A nanobody against a DUF3892 domain-containing protein

The surface this nanobody covers, on a DUF3892 domain-containing protein from Micrococcales, is built mainly from two loops. One is largely polar, with an aspartate, an arginine and a glutamine leading up to a valine. The other presents a hydrophobic phenylalanine and proline side by side. Nothing here is measured: all structures and effects on binding are computed.

Target sequence: MWERRITHVRRDRQGVTTHVGMPGVWNETVPEAIKDIENRQKNYYVEWPERRTEVRVVNAFPKYLRTDRDNTPRNNLDDLPTF

Starting binder: QVQLVESGGGSVQAGGSLRLSCAASGNTSSIVLYGWFRQAPGKEREGVAALYTGSRDTYYADSVKGRFTVSLDNAKNTVYLQMNSLKPEDTALYYCAAFDREYWSSSDYEEEYDYWGQGTQVTVSA

The predicted pose of the binder on its target:
């Protein structure tokens, strides 16, 4: 299983994350990342200076990505800079 | 705050079509996602169709894909669900729902849509 570090996101005009990636290296749409996670092809994470946060799919309607954290504000992806 | 009012439900024979409407009123500027849900008697509520207001990307449950189309008229703040090739299994109370970015980003554990309509009944006879 590939591991991919997300460093940047792209958002639509309403602030919803539409792409994840690392500028100059790779990017994917959120639906592509969801498919890769669910098919067990890739594992995604966000890295902070003191910790690493796993990205997982929430089985809601529609599905979305969030970090794997129990008791903090969800969606650490919103804290990432845009590309 | 936002109010959602559904209309367009009714009775139709299998193979028929209906178009549901959801009029959104109030402060709708921060709504990022509209969803259509349905609930049949004795079953759990399920997602049917959804539309992101910024990208206009749409999502559908597998059971309705190719038959139902969700759309948004931004000028009227009205979401539509065009339902074609209806089957008896589509019989349910249909709900419109909306997800507000302001509420979404401030919620600790709330993953649910923020606003819900009262529902409109769709009945499909064999």
């Amino acid at each position: 299983m590939w591991e991919r570090r997300i460093t940047h996101v792209r958002r639509d005009r309403q602030g919803v994350t539409t792409h994840v990636g690392m500028p100059g290296v790779w990017n994917e749409t959120v639906p592509e990342a969801i498919k890769d996670i669910e098919n067990r092809q890739k594992n995604y994470y966000v890295e902070w200076p003191e910790r690493r946060t796993e990205v997982r799919v929430v089985n809601a309607f529609p599905k979305y990505l969030r970090t794997d954290r129990d008791n903090t504000p969800r969606n650490n992806l919103d804290d990432l800079p845009t590309f | 705050q936002v109010q959602l009012v559904e209309s367009g439900g009714g009775s139709v024979q299998a193979g028929g079509s209906l178009r549901l409407s959801c009029a959104a009123s109030g402060n709708t500027s921060s709504i990022v996602l509209y969803g259509w849900f349905r609930q049949a008697p004795g079953k759990e509520r399920e997602g049917v169709a959804a539309l992101y207001t910024g990208s206009r990307d749409t999502y559908y449950a597998d059971s309705v894909k190719g038959r139902f189309t969700v759309s948004l008229d931004n000028a009227k703040n009205t979401v539509y669900l065009q339902m074609n090739s209806l089957k008896p299994e589509d019989t349910a109370l249909y709900y419109c729902a909306a997800f507000d970015r302001e509420y979404w980003s401030s919620s600790d554990y709330e993953e649910e849509y923020d606003y819900w309509g009262q529902g409109t009944q769709v009945t499909v006879s064999a």

Numbering runs sequentially along each chain and follows no antibody scheme. At the start, the binder's first two recognition loops, CDR1 and CDR2, hydrogen-bond to target D12 and Q14, while binder L33, F37, A50, Y52 and Y59 gather around target F61 and P62. Each mutant is made from the best binder so far, called the parent, and is compared with it.

1. The first mutant combines S to F at position 29 with Y to L at position 52. Binder S29 makes a backbone hydrogen bond with target Q14, and Y52 rests against target V16 and P62. Once these substitutions are introduced, the nanobody becomes a weaker binder in prediction. It has no reliable placement on the target, so the cause is unclear, and the parent stays.

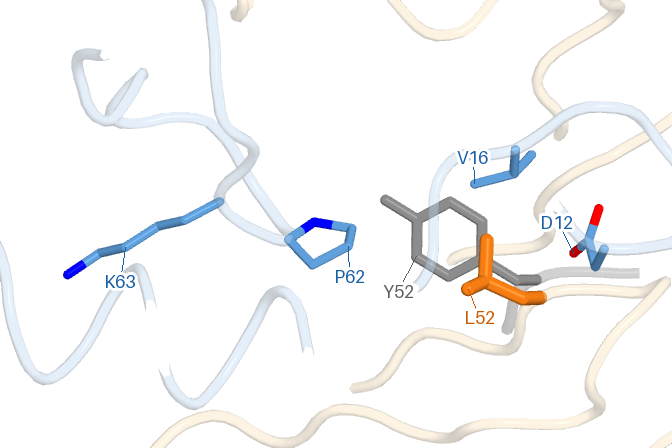
Y to L at binder position 52, with the old side chain gray, the new one orange, and target D12, V16, P62 and K63 blue. Dashes in these pictures mark polar contacts in a single prediction; the discussion ignores those that don't recur across predictions.

2. Here S to D at position 55 accompanies Y to G at position 109, in CDR3. Binder S55 has a backbone hydrogen bond with target D12, while Y109 has no lasting contact. The pair is predicted to underperform the parent and is dropped. The binder shifts, gaining backbone hydrogen bonds from G109 to target R66 and from E111 to target Y64. However, D55 now lies against target D12, and repulsion between the two acids may outweigh those gains.

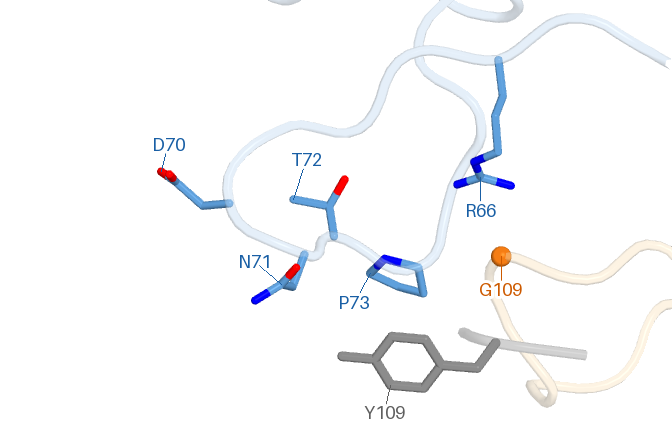
Y to G at position 109, with target R66 and D70 through P73.

3. Y to M at position 52 puts a flexible chain in place of the ring that covers target V16 and P62. Computed affinity stands below that of the parent, which is retained. No dependable complex emerges, but since the leucine mutant also fares poorly, this site may prefer a flat aromatic face.

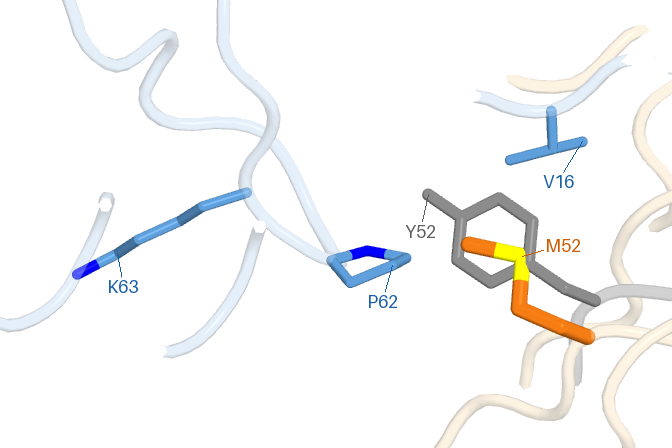
Y to M at position 52, with target V16, P62 and K63.

4. S to G at position 107 removes a CDR3 side chain that has no regular partner on the target. Relative to the parent, predicted binding improves, and G107 is carried forward. The glycine only grazes target P73, which hardly explains the gain. It may let the loop adopt a more comfortable backbone shape.

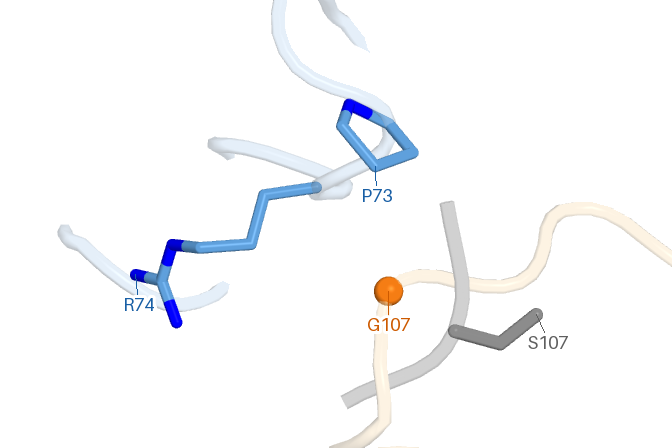
S to G at position 107, with target P73 and R74.

5. This mutant carries I to A at position 31, A to Y at position 50 and Y to W at position 109. Binder I31 shares a backbone hydrogen bond with target Q14, A50 sits against target F61 and P62, and Y109 holds no stable contact. With these changes, the nanobody is expected to become a much weaker binder, so none is kept. Its position is unresolved. Crowding at position 50 is plausible, but the three effects cannot be separated.

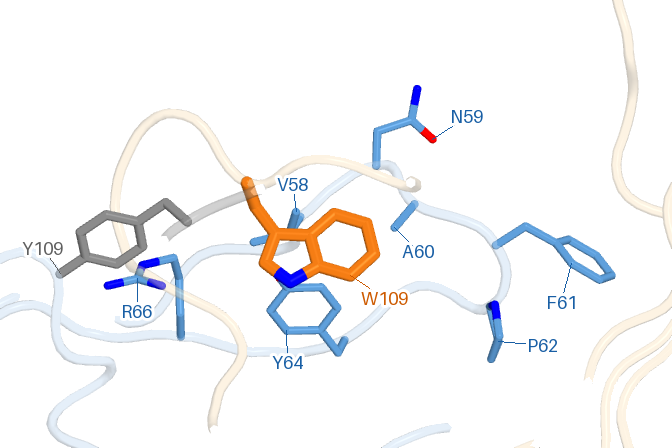
Y to W at position 109, laid onto the parent's pose, with target V58 through P62, Y64 and R66.

6. Y to F at position 52 comes with R to K at position 101. Binder Y52 lies on target V16 and P62, and R101 brushes target Q14. In the model this set outperforms the parent and replaces it. Both new residues keep the old contacts, leaving the gain unexplained. Possibly a ring without its hydroxyl better suits the nonpolar patch, though either substitution could be responsible.

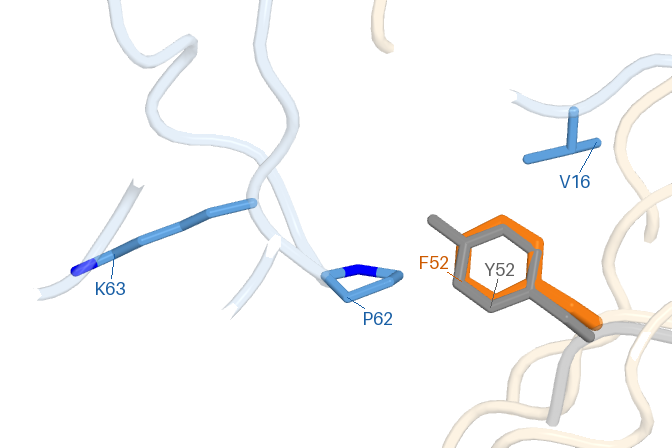
Y to F at position 52, with target V16, P62 and K63.

7. The substitutions are L to I at position 33 and S to W at position 105. Binder L33 leans on target P62, while S105 lightly touches target R74, N75 and D78. Predicted affinity falls below that of the parent, which stays. I33 still meets the proline, but W105 finds no consistent partner. Tryptophan may fit that polar patch badly, or isoleucine's branching may subtly spoil the packing.

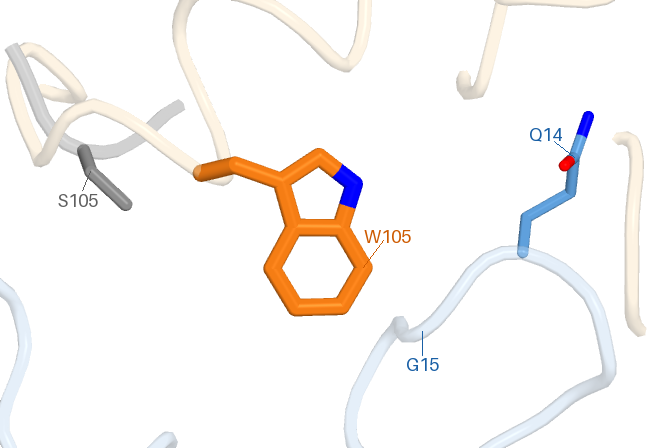
S to W at position 105, with the parent laid onto the new pose and target Q14 and G15 shown.

8. A to Y at position 50 is paired with W to N at position 104. Binder A50 contacts target F61 and P62, and W104 covers target V16. Modelled binding deteriorates sharply relative to the parent, and the pair is discarded. No trustworthy pose is found. Both mutants with Y50 suffer badly, suggesting too little room there, although losing the tryptophan's hydrophobic surface could also matter.

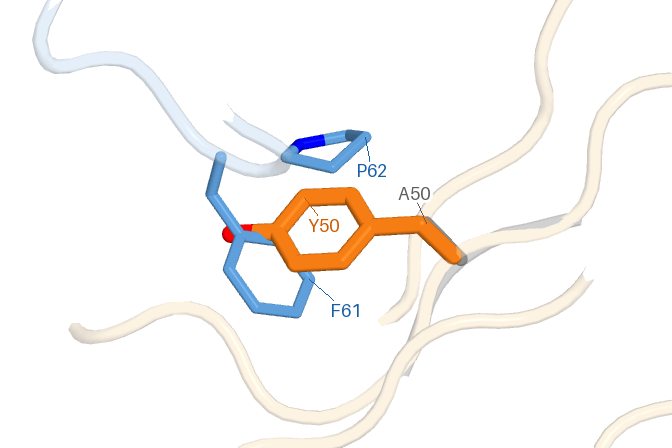
A to Y at position 50, laid onto the parent's pose, with target F61 and P62.

9. F to W at position 52 joins S to L at position 55. Binder F52 rests on target V16 and P62, and S55 forms a backbone hydrogen bond with target D12. Once both are introduced, the nanobody becomes a far weaker binder by prediction, and the parent stays. Without a settled pose the cause is uncertain: the larger ring may not fit, or leucine may be ill suited beside the aspartate.

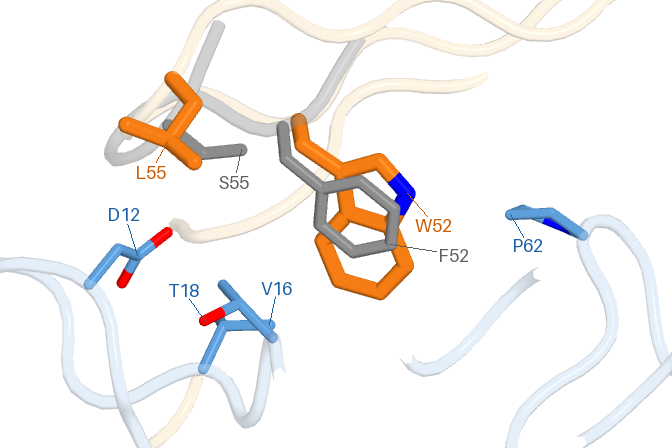
F to W at position 52 and S to L at position 55, with target D12, V16, T18 and P62.

10. CDR3 receives Y to S at position 103, S to E at position 105 and Y to T at position 109. Neither tyrosine engages the target steadily, and S105 skims target R74, N75 and D78. The set is computed to outperform the parent and is adopted. S103 and T109 hold no firm contact, and E105 only brushes target Q14, R74 and D78. Elsewhere, binder W104 gains packing against target Y64, and E110 gains a salt bridge to target R56 and a backbone hydrogen bond with target Y64. The benefit may therefore come indirectly, as the loop resettles.

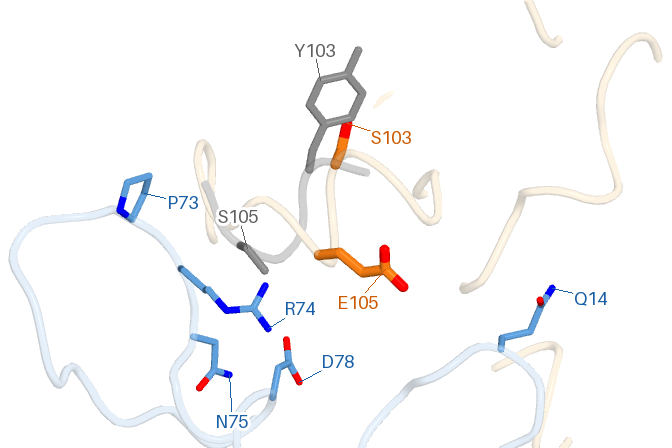
S to E at position 105 and Y to S at position 103, with target Q14, P73, R74, N75 and D78.

11. S to D at position 29 adds a charge where the binder has a backbone hydrogen bond with target Q14. Expected affinity stands about level with that of the parent, so S29 remains. D29 preserves the bond, which probably depends little on this side chain.

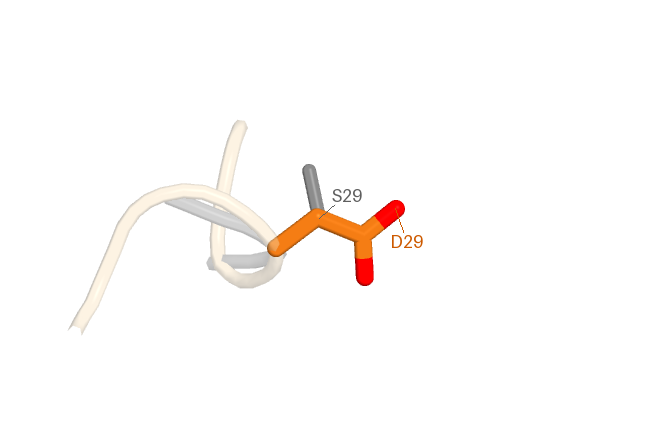
S to D at position 29, with no target residue close enough to draw.

12. This mutant has L to I at position 33, Y to F at position 59 and D to R at position 108. Binder L33 meets target P62, Y59 spans target P31 and P62, and D108 grazes target P73. Relative to the parent, predicted binding deteriorates, and the set is dropped. I33 and F59 keep their packing and R108 just reaches target Y64, but binder E110 loses its hold on target R56, V58 and Y64. The charge reversal may disturb CDR3, though I33, shared with mutant 7, is also suspect.

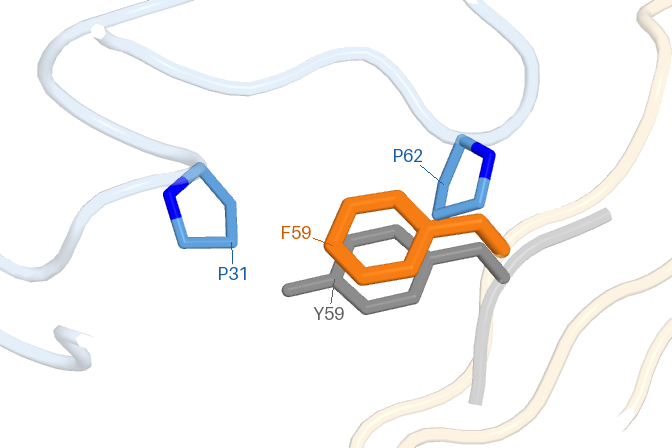
Y to F at position 59, with target P31 and P62.

13. S to H at position 106 enlarges a residue in glancing contact with target P73 and R74. With histidine in place, the nanobody is predicted to become a weaker binder, so serine stays. H106 settles against target R74 and G107 gains a backbone hydrogen bond with target R66, while E110 lets go of target R56, V58 and Y64. The added bulk seems to rearrange the loop unfavorably.

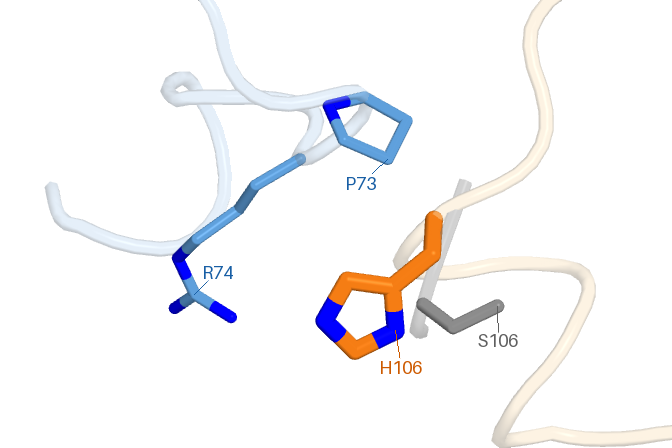
S to H at position 106, with target P73 and R74.

14. K to R at position 101 restores the original residue where lysine lightly touches target Q14. The mutant roughly matches the parent in computed binding, and K101 is kept. Arginine hydrogen-bonds to the glutamine without evident benefit. This points to F52 as the useful change in mutant 6, although CDR3 now differs.

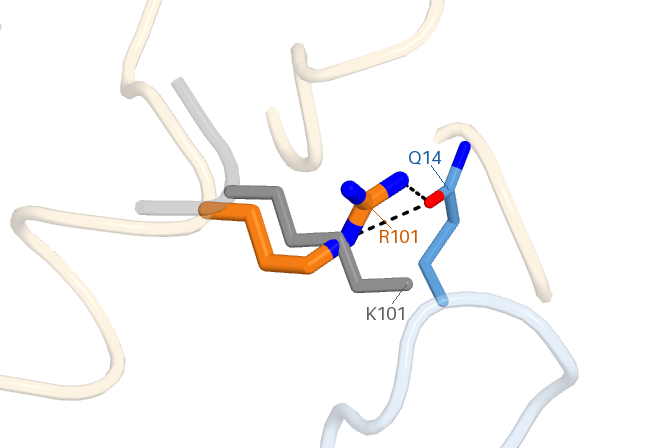
K to R at position 101, with target Q14.

15. S to E at position 106 is combined with E to W at position 110. Binder S106 skims target P73 and R74. Binder E110 forms salt bridges with target R56 and R66, lies against target V58 and has a backbone hydrogen bond with target Y64. Modelled affinity stands below that of the parent, which is retained. E106 has no stable partner, while W110 packs against target V16, P62 and Y64 and hydrogen-bonds to the proline's backbone. Binder W104 trades target Y64 for G15. The new packing may not repay the lost charge pairing.

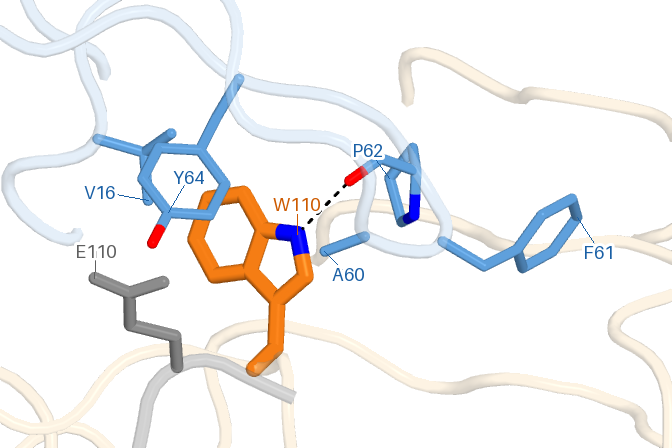
E to W at position 110, with the parent laid onto the new pose and target V16, A60, F61, P62 and Y64 shown.

16. V to E at position 32 comes with G to Y at position 54. Binder V32 nestles against target Q14 and V16, and G54 just reaches target D12, R13 and Q14. Predicted binding deteriorates greatly against the parent, and neither change is kept. The binder cannot be placed with confidence. Burying a charge and crowding the target's polar loop are both plausible causes.

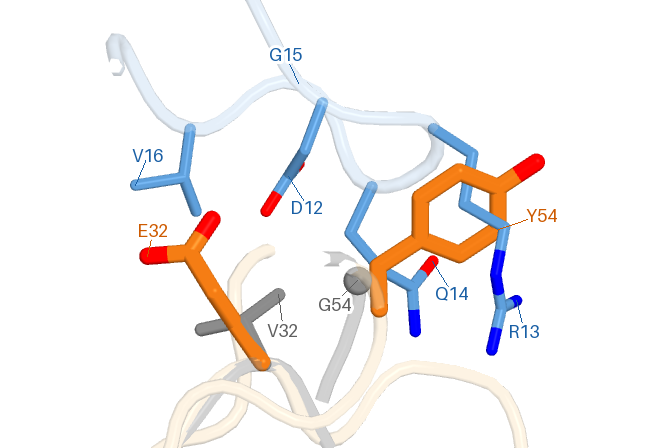
V to E at position 32 and G to Y at position 54, laid onto the parent's pose, with target D12 through V16.

17. The substitutions are S to N at position 29, S to V at position 106 and E to Y at position 111. Binder S29 has its backbone bond with target Q14, S106 brushes target P73 and R74, and E111 rests on target A60. Together they yield a much weaker binder in the model, so the parent stays. N29 keeps the bond, V106 has no lasting contact, and Y111 spreads over target A60, P62 and Y64. The binder shifts, parting W104 from target Y64 and E110 from target R56 and V58. The new tyrosine may be displacing W104.

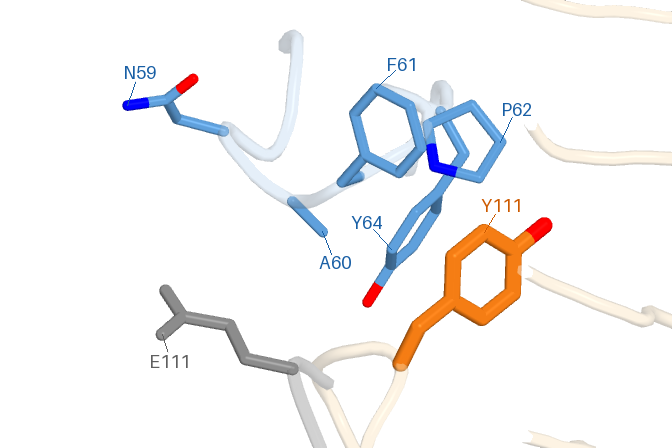
E to Y at position 111, with target N59 through P62 and Y64.

18. I to V at position 31 accompanies F to A at position 99. Binder I31 makes a backbone hydrogen bond with target Q14, and F99 has no consistent target contact. The pair is predicted to outperform the parent and is carried forward. V31 keeps the bond and A99 remains unengaged. Binder K101 now packs against target G15 and forms a salt bridge with target D78, and W104 reaches target P62. Trimming these side chains may let CDR3 reseat. Binder E110 loses target R56, V58 and Y64 here too, so those contacts appear replaceable.

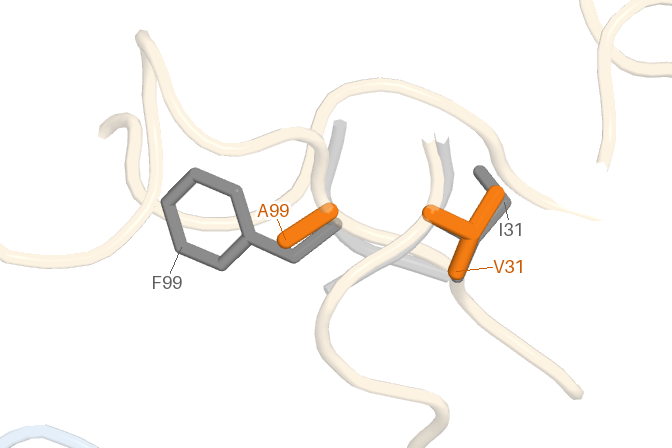
I to V at position 31 and F to A at position 99, with no target residue close enough to draw.

19. A to V at position 50 adds two methyl groups to a side chain lying against target F61 and P62. Expected affinity stands far below that of the parent, so alanine stays. No convincing pose is found. This lone substitution, together with both Y50 mutants, suggests a snug fit with almost no spare room.

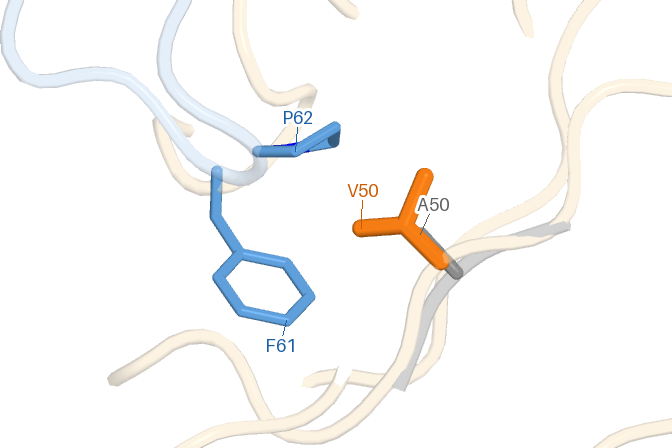
A to V at position 50, laid onto the parent's pose, with target F61 and P62.

The best design is mutant 18, predicted to bind far better than the start. It carries V31, F52, A99, K101, S103, E105, G107 and T109.

Final binder: QVQLVESGGGSVQAGGSLRLSCAASGNTSSVVLYGWFRQAPGKEREGVAALFTGSRDTYYADSVKGRFTVSLDNAKNTVYLQMNSLKPEDTALYYCAAADKESWESGDTEEEYDYWGQGTQVTVSA

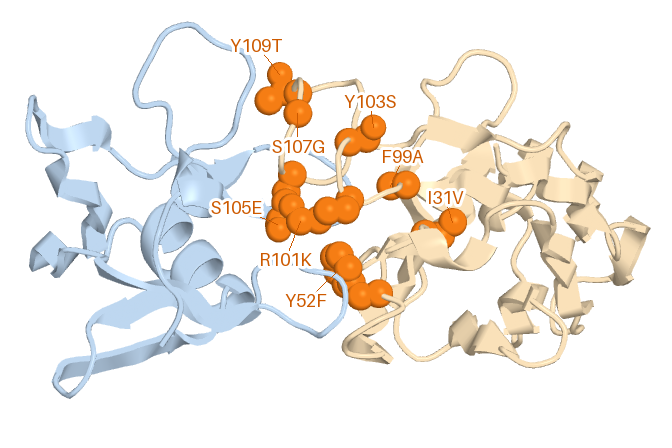
The final complex, with the target pale blue, the binder pale orange, and side chains that differ from the start as orange spheres.

The predictions favor a close hydrophobic fit around target V16, F61, P62 and Y64, supplied by binder V32, L33, F37, A50, F52, Y59 and W104. Among the residues tried, the best designs have a small alanine at position 50 and a plain phenyl ring at position 52. Along target D12 and Q14, they keep hydrogen bonds from binder S29, V31, T53 and S55, most of them involving backbone atoms.

In CDR3, the predictions favor small residues at positions 106 and 107, and perhaps at 99, 103 and 109, which change only in combination with others. In the final loop, binder K101 pairs with target D78, E105 and S106 hydrogen-bond with target N75, G107 and T109 meet target R66, and E112 and Y113 engage target Y64 and F61, respectively.

The clearest thing to avoid is added bulk at binder position 50. The predictions also argue against a flexible chain at 52 and, less cleanly, against acids at 32 or 55 and new large aromatics at 54 or in CDR3, even where these add contacts.